The surface this nanobody covers on phosphohistidine phosphatase from Chlorobiaceae is mostly helical, mixes charged and nonpolar side chains, and takes in part of the C-terminal tail.

Target sequence: MKTIYLVRHAKSDWGSAHTSDFNRTLNERGMKAAPFMASLLKAQQVLPDLVISSPAIRAITTAEIFCDILGYPKEHIEKRMEIYEGGAGRLLAIVQHITDISTTAMIFGHNPTMTAFSNLLAGSGIDCLTTCGVVRIDLDIKTWSEADAETGKLAWYDFPKKHQEQG

Starting nanobody: EVQLLESGGGLVQPGGSLRLSCAASGFTFSNYWDSWVRQAPGKGPEWVSGIITSYGSTYYADSVKGRFTISRDNSKNTLYLQMNSLRAEDTAVYYCARFDFGRGFGASDYRGQGTLVTVSS

The predicted pose of the binder on its target:
Amino acid sequence: MKTIYLVRHAKSDWGSAHTSDFNRTLNERGMKAAPFMASLLKAQQVLPDLVISSPAIRAITTAEIFCDILGYPKEHIEKRMEIYEGGAGRLLAIVQHITDISTTAMIFGHNPTMTAFSNLLAGSGIDCLTTCGVVRIDLDIKTWSEADAETGKLAWYDFPKKHQEQG
Amino acid sequence: EVQLLESGGGLVQPGGSLRLSCAASGFTFSNYWDSWVRQAPGKGPEWVSGIITSYGSTYYADSVKGRFTISRDNSKNTLYLQMNSLRAEDTAVYYCARFDFGRGFGASDYRGQGTLVTVSS
């Protein structure tokens, strides 16, 4: 059994006079959502043994906040440019090459790739993964190299807006 | 009634330092996201720094990393922002904000009235 958590980075800002997509930072709402969602995961005792992230600022910032709260060393986050530049196929290749000493991976990235990859692995039916949305997929595999289309099952999908106070 | 009250603002030369305080009163004990947010004249609010009260984990905007330090004194229910190596672009009204994780994500933050920091030669 292998487990994957897929996380779309928290909400970002289009920023100042600089328009570099890679360097867009989280906005105030994103800086609130990331620790909120990470605290929910902490309460469920979620603890990955491998964290992989896009190096884009909004993604790595989200990952660092999650790691601090969950107790994963931030200096061990594996940064992969393929997550920023590639699609679901490149992400599948990353997953297939995870060493088998790891059993629980958490991966931070971007849409549309995160939505597409969730649907590829698990047929999750998620139309659009929200910012700071978290998808858990349980894969019935012994080795990461066996990860492929429909080898996973959606365990759950959670996101900040699901926890809005009702009036 | 709950209240956040900022203090410690003032006029300072570039390269100088200030320490902002935010006294919290009337709050129940809970897991809070406490933060500093600033608003420069004619600009929208900018998140500066945050701390999770139950874990003590601290976070900073890239524009202030290495210069600003957020901290808390739980016994005094007070949030601090130590601002060093101040620059003209740090001129803003600084607000402390508190979000109660127990109220759900959509609940409004509590926010004080702000304290003005002016960095000018």

All structures and changes in binding described here come from computation, not experiment. Residues are numbered sequentially along each chain, not by an antibody scheme. Each round edits the running best, which is initially the starting nanobody.

What does G104Y, in the binder's CDR3, do?

Prediction: It is expected to hurt badly. Glycine only grazes target F36 and H163, and the tyrosine variant cannot be placed on the target reliably. The loop may need glycine's flexibility or lack room for a ring.

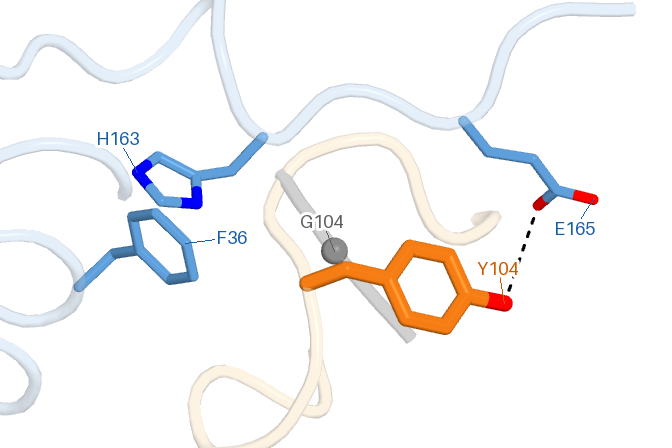
G104Y near target F36, H163 and E165, with the old side chain gray, the new one orange and target residues blue. Only one of the repeated predictions is pictured each time, with dashes for its possible hydrogen bonds; some don't hold up in repeat predictions, and the text doesn't count them.

How does F105Y, next along CDR3, fare?

Prediction: It ranks far lower. Phenylalanine nestles among target R29, K32, A33, F36 and P160, while its backbone hydrogen-bonds to that of H163. Tyrosine yields no dependable binding arrangement, perhaps because this pocket cannot accommodate a hydroxyl.

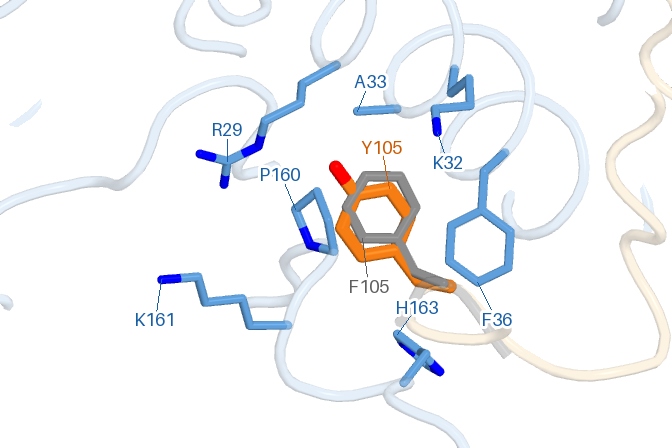
F105Y with target R29, K32, A33, F36, P160 and H163.

What about F105N?

Prediction: Binding is expected to be much weaker. The variant's position on the target is uncertain, but a small polar amide probably cannot replace the ring's broad nonpolar contact.

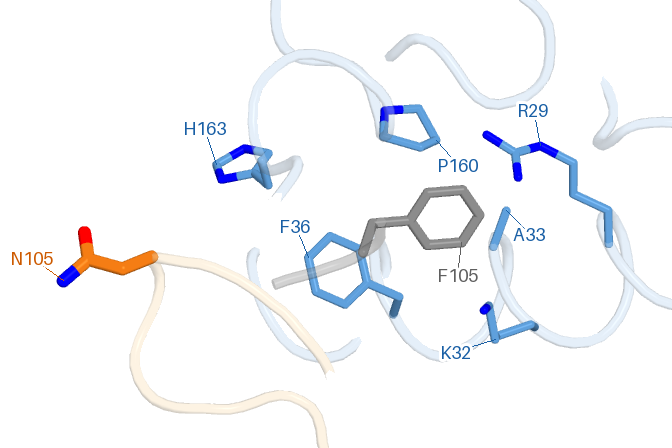
F105N, laid onto the earlier design's pose, with target K32, A33, F36 and P160.

What follows from Y59I in CDR2?

Prediction: This round ranks lower. Tyrosine rests against target I65 and D68. The shorter, branched isoleucine may not reach them, though its complex is too uncertain to tell.

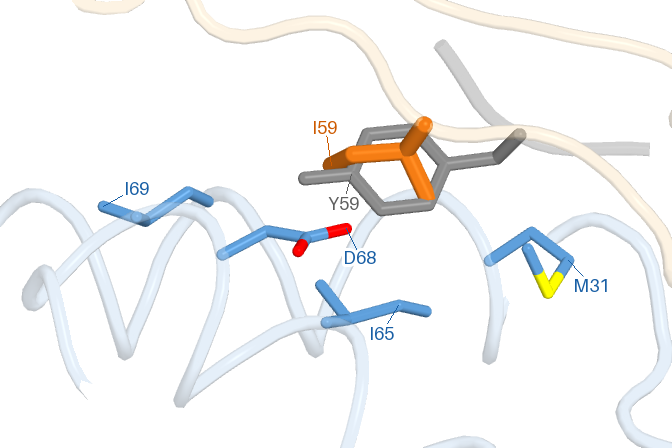
Y59I with target M31, I65, D68 and I69.

Does Y55F, also in CDR2, matter?

Prediction: It ranks about the same and is not kept. Either ring lies against target I69, suggesting that the hydroxyl adds little.

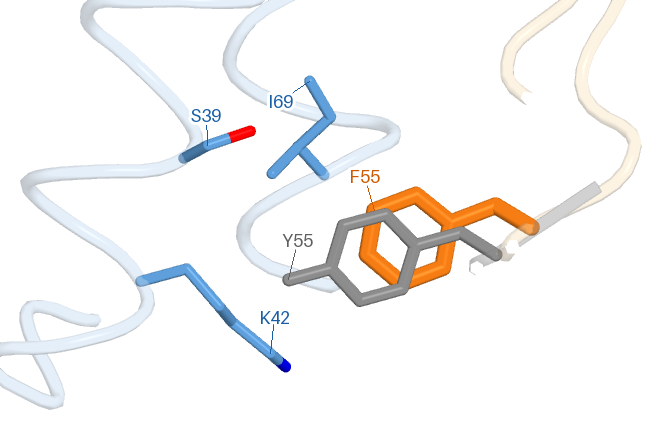
Y55F with target S39, K42 and I69.

What happens with F101L in CDR3?

Prediction: The variant is predicted to bind much more tightly and becomes the running best. Phenylalanine touches target P35, F36 and S39, whereas leucine keeps only P35 and F36. A smaller aliphatic side chain may sit more comfortably on this nonpolar patch of helix.

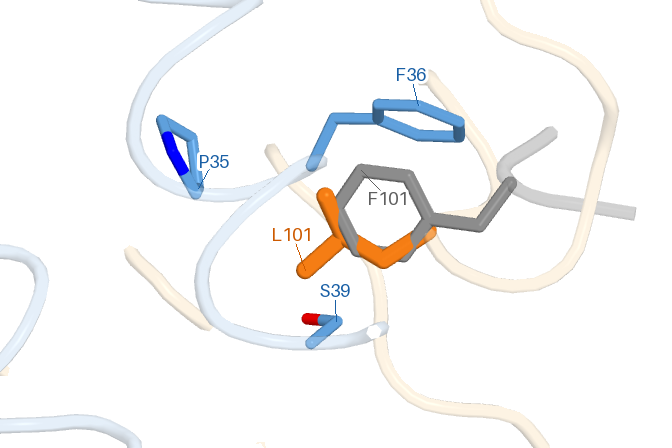
F101L with target P35, F36 and S39.

How does S57G in CDR2 compare?

Prediction: It is expected to hurt. Serine leans on target D68, while glycine makes no lasting contact. Binder Y59 also trades target M31 for D68. Removing the side chain may cost support and loosen the loop.

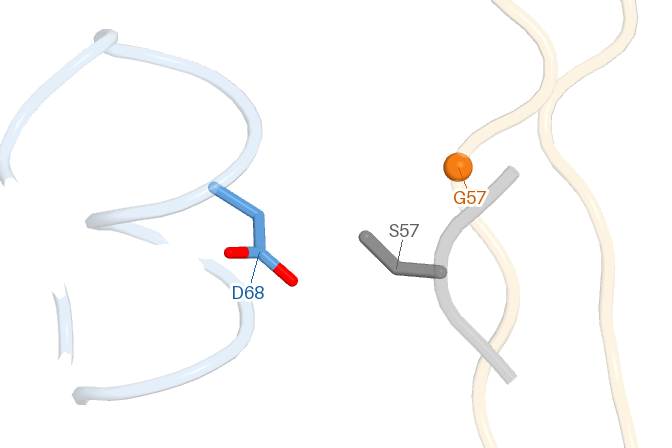
S57G beside target D68.

What is the effect of F99L in CDR3?

Prediction: The ranking is essentially unchanged, so F99 stays. Phenylalanine contacts target K32 and F36, and leucine only K32, so the contact with F36 seems dispensable here. Binder R111 also comes near the like-charged target K32, and binder Y59 loses target M31.

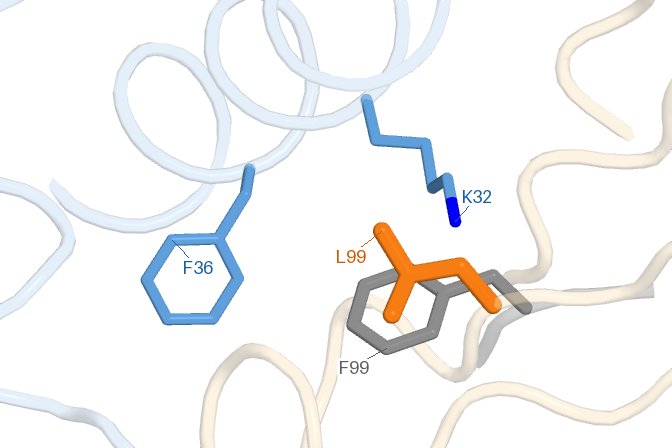
F99L with target K32 and F36.

Where does F105M rank?

Prediction: Far lower than the running best. Methionine keeps much of the pocket and the backbone bond to target H163, but loses contact with R29 and a backbone hydrogen bond to K32. The salt bridge from binder R103 to target E165 also goes. A flexible chain probably fills this space less well than a flat ring.

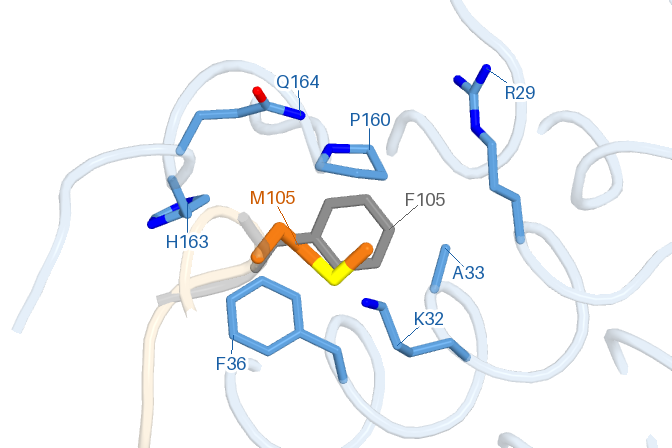
F105M with target R29, K32, A33, F36, P160 and H163.

What does F99Y bring?

Prediction: Weaker binding is expected. Tyrosine touches target K32 and F36 just as phenylalanine does, so the contacts leave the drop unexplained.

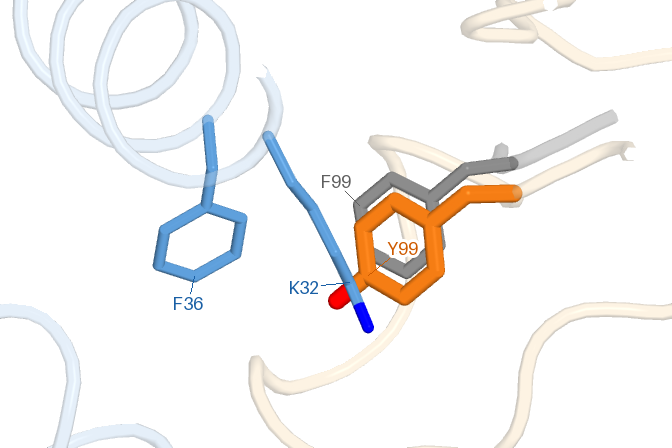
F99Y with target K32 and F36.

How does W33Y in CDR1 turn out?

Prediction: It is expected to help, and joins F101L in the running best. Both rings cover target M31, K32 and P35, and binder I52 now reaches P35 as well. The smaller ring may let its neighbour settle closer to the helix.

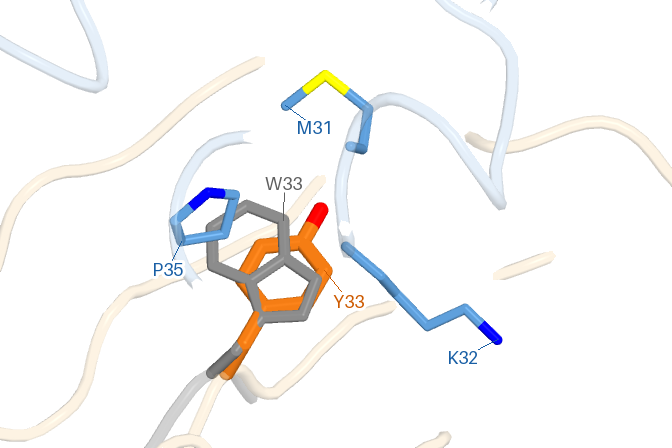
W33Y with target M31, K32 and P35.

With binder Y33 in place, what does S57G do?

Prediction: It again ranks lower. Here serine both touches and hydrogen-bonds to target D68, and glycine does neither. Binder Y55 picks up D68, apparently without making up the loss, and binder R103 parts from target E165.

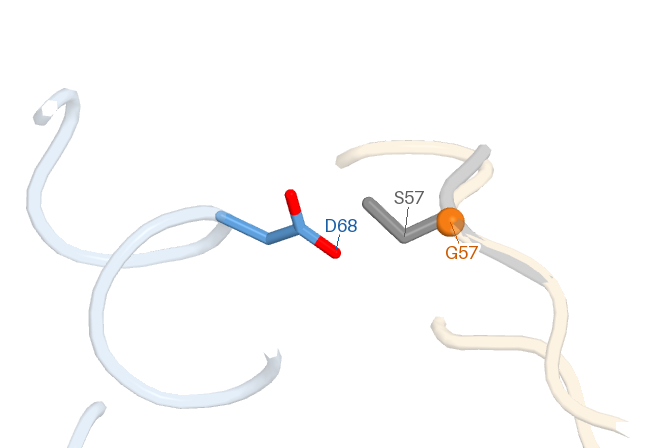
S57G next to target D68.

What comes of F105I?

Prediction: The variant is predicted to bind far more weakly. Isoleucine retains target A33, F36, P160 and the backbone bond to H163, and gains Q164, but gives up R29 and K32. It seems too short to span the pocket from tail to helix.

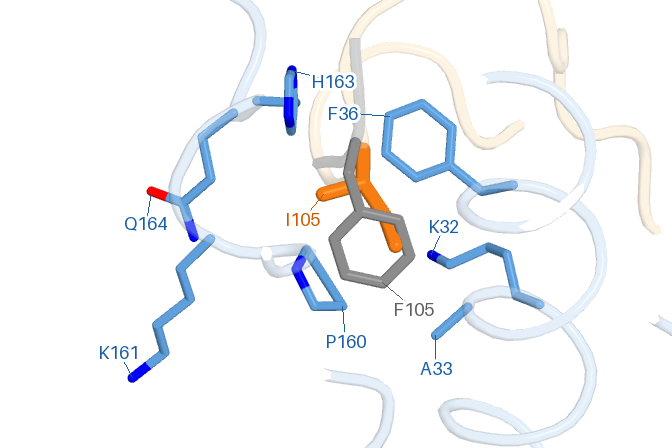
F105I with target K32, A33, F36, P160, H163 and Q164.

Does N31H in CDR1 make a difference?

Prediction: It ranks about level and is not carried forward. Asparagine only brushes target S39, while histidine hydrogen-bonds to it, and binder R103 loses target E165. A bond at the rim may gain little over bonding to water.

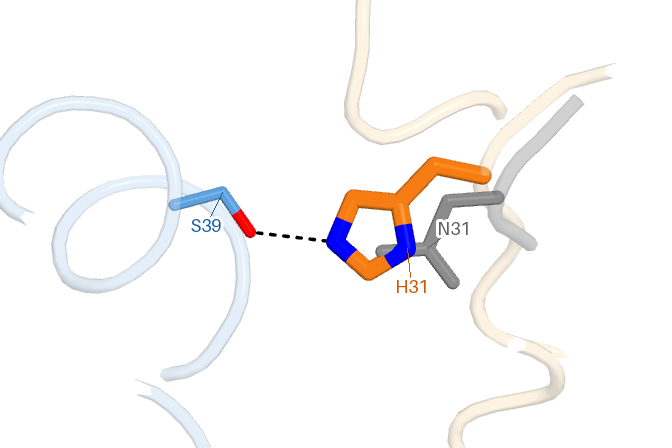
N31H beside target S39.

How does F99M fare?

Prediction: It ranks higher and is added to the running best. Methionine holds target K32 and releases F36, while binder A107 gains target E165 and binder R111 nears target K32. Leucine makes the same direct contact without benefit, so methionine's flexibility may matter, though the leucine round precedes W33Y.

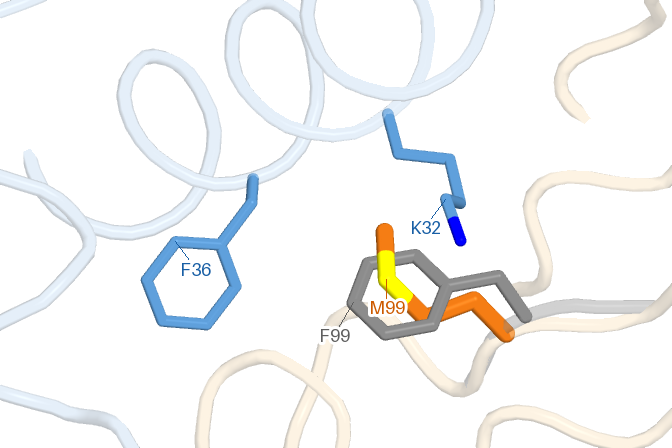
F99M with target K32 and F36.

What does I52F in CDR2 change?

Prediction: It is expected to hurt greatly. Isoleucine bridges target P35 and I69, whereas phenylalanine meets P35 and I65. Binder S57 loses target D68 and binder L101 loses target F36, suggesting that the bulky ring pushes the surrounding interface out of place.

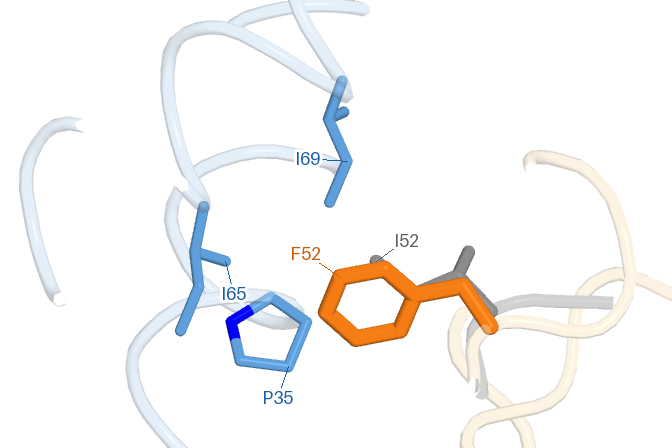
I52F with target P35, I65 and I69.

What about L101H?

Prediction: It ranks much lower. Histidine keeps target F36 and hydrogen-bonds to S39, but leaves P35. Binder S57 shifts from target D68 to a hydrogen bond with K74, binder Y55 gains D68, and binder D109 stops pressing against target K32. The new polar bonds appear to be a poor exchange for leucine's nonpolar fit.

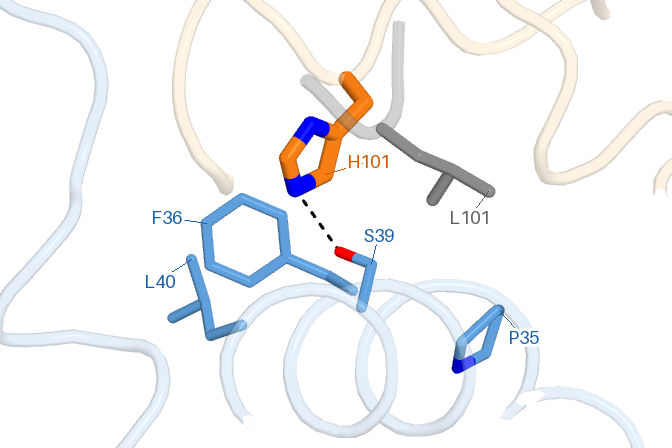
L101H with target P35, F36, S39 and L40.

How does S57R compare?

Prediction: It is predicted to bind more weakly. Arginine keeps serine's contact with target D68 and adds a salt bridge, but also lies against the positive target K74. Repulsion and the cost of ordering a long side chain may outweigh that bridge.

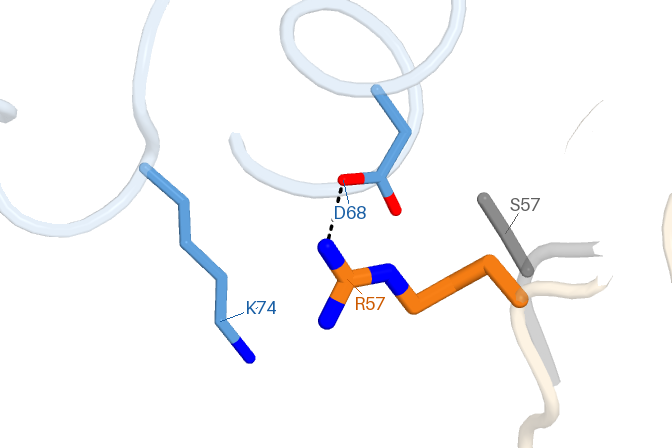
S57R with target D68 and K74.

The best design overall carries W33Y, F99M and F101L, and ranks far higher than the start, with a confidently modelled interface.

Its sequence: EVQLLESGGGLVQPGGSLRLSCAASGFTFSNYYDSWVRQAPGKGPEWVSGIITSYGSTYYADSVKGRFTISRDNSKNTLYLQMNSLRAEDTAVYYCARMDLGRGFGASDYRGQGTLVTVSS

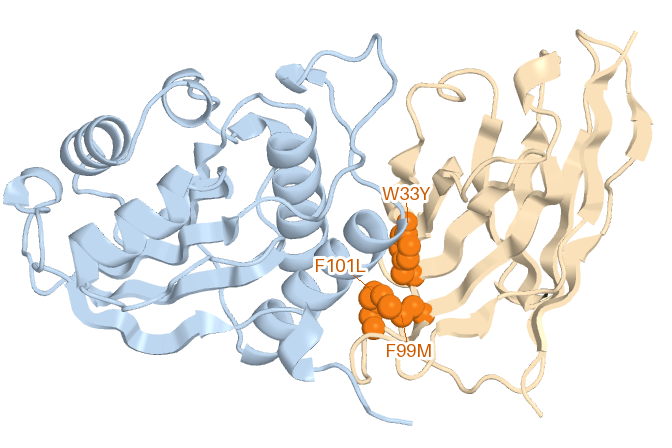
The whole final complex, with the target pale blue, the binder pale orange and the side chains that differ from the start as orange spheres.

What, then, does this target want from a binder?

The predictions favor well-fitted nonpolar side chains along the target helix from M31 to F36. Binder position 105 calls for phenylalanine, lodged between that helix and the tail, since tyrosine, asparagine, methionine and isoleucine all rank far lower. Nearby on the binder, they favor leucine at 101, methionine at 99 and tyrosine over tryptophan at 33.

Against target I65, D68 and I69, they favor isoleucine at binder 52, either tyrosine or phenylalanine at 55, serine at 57 and tyrosine at 59. The modelled interface also has salt bridges from binder D109 to target K32 and from binder R111 to target E28, with framework V37 and W47 resting on E28, though no round tests these.

The predictions argue against added bulk at binder 52 or 104, polar rings at 99 or 101, and glycine or arginine at 57. In this series, fit appears to count for more than an extra hydrogen bond or salt bridge.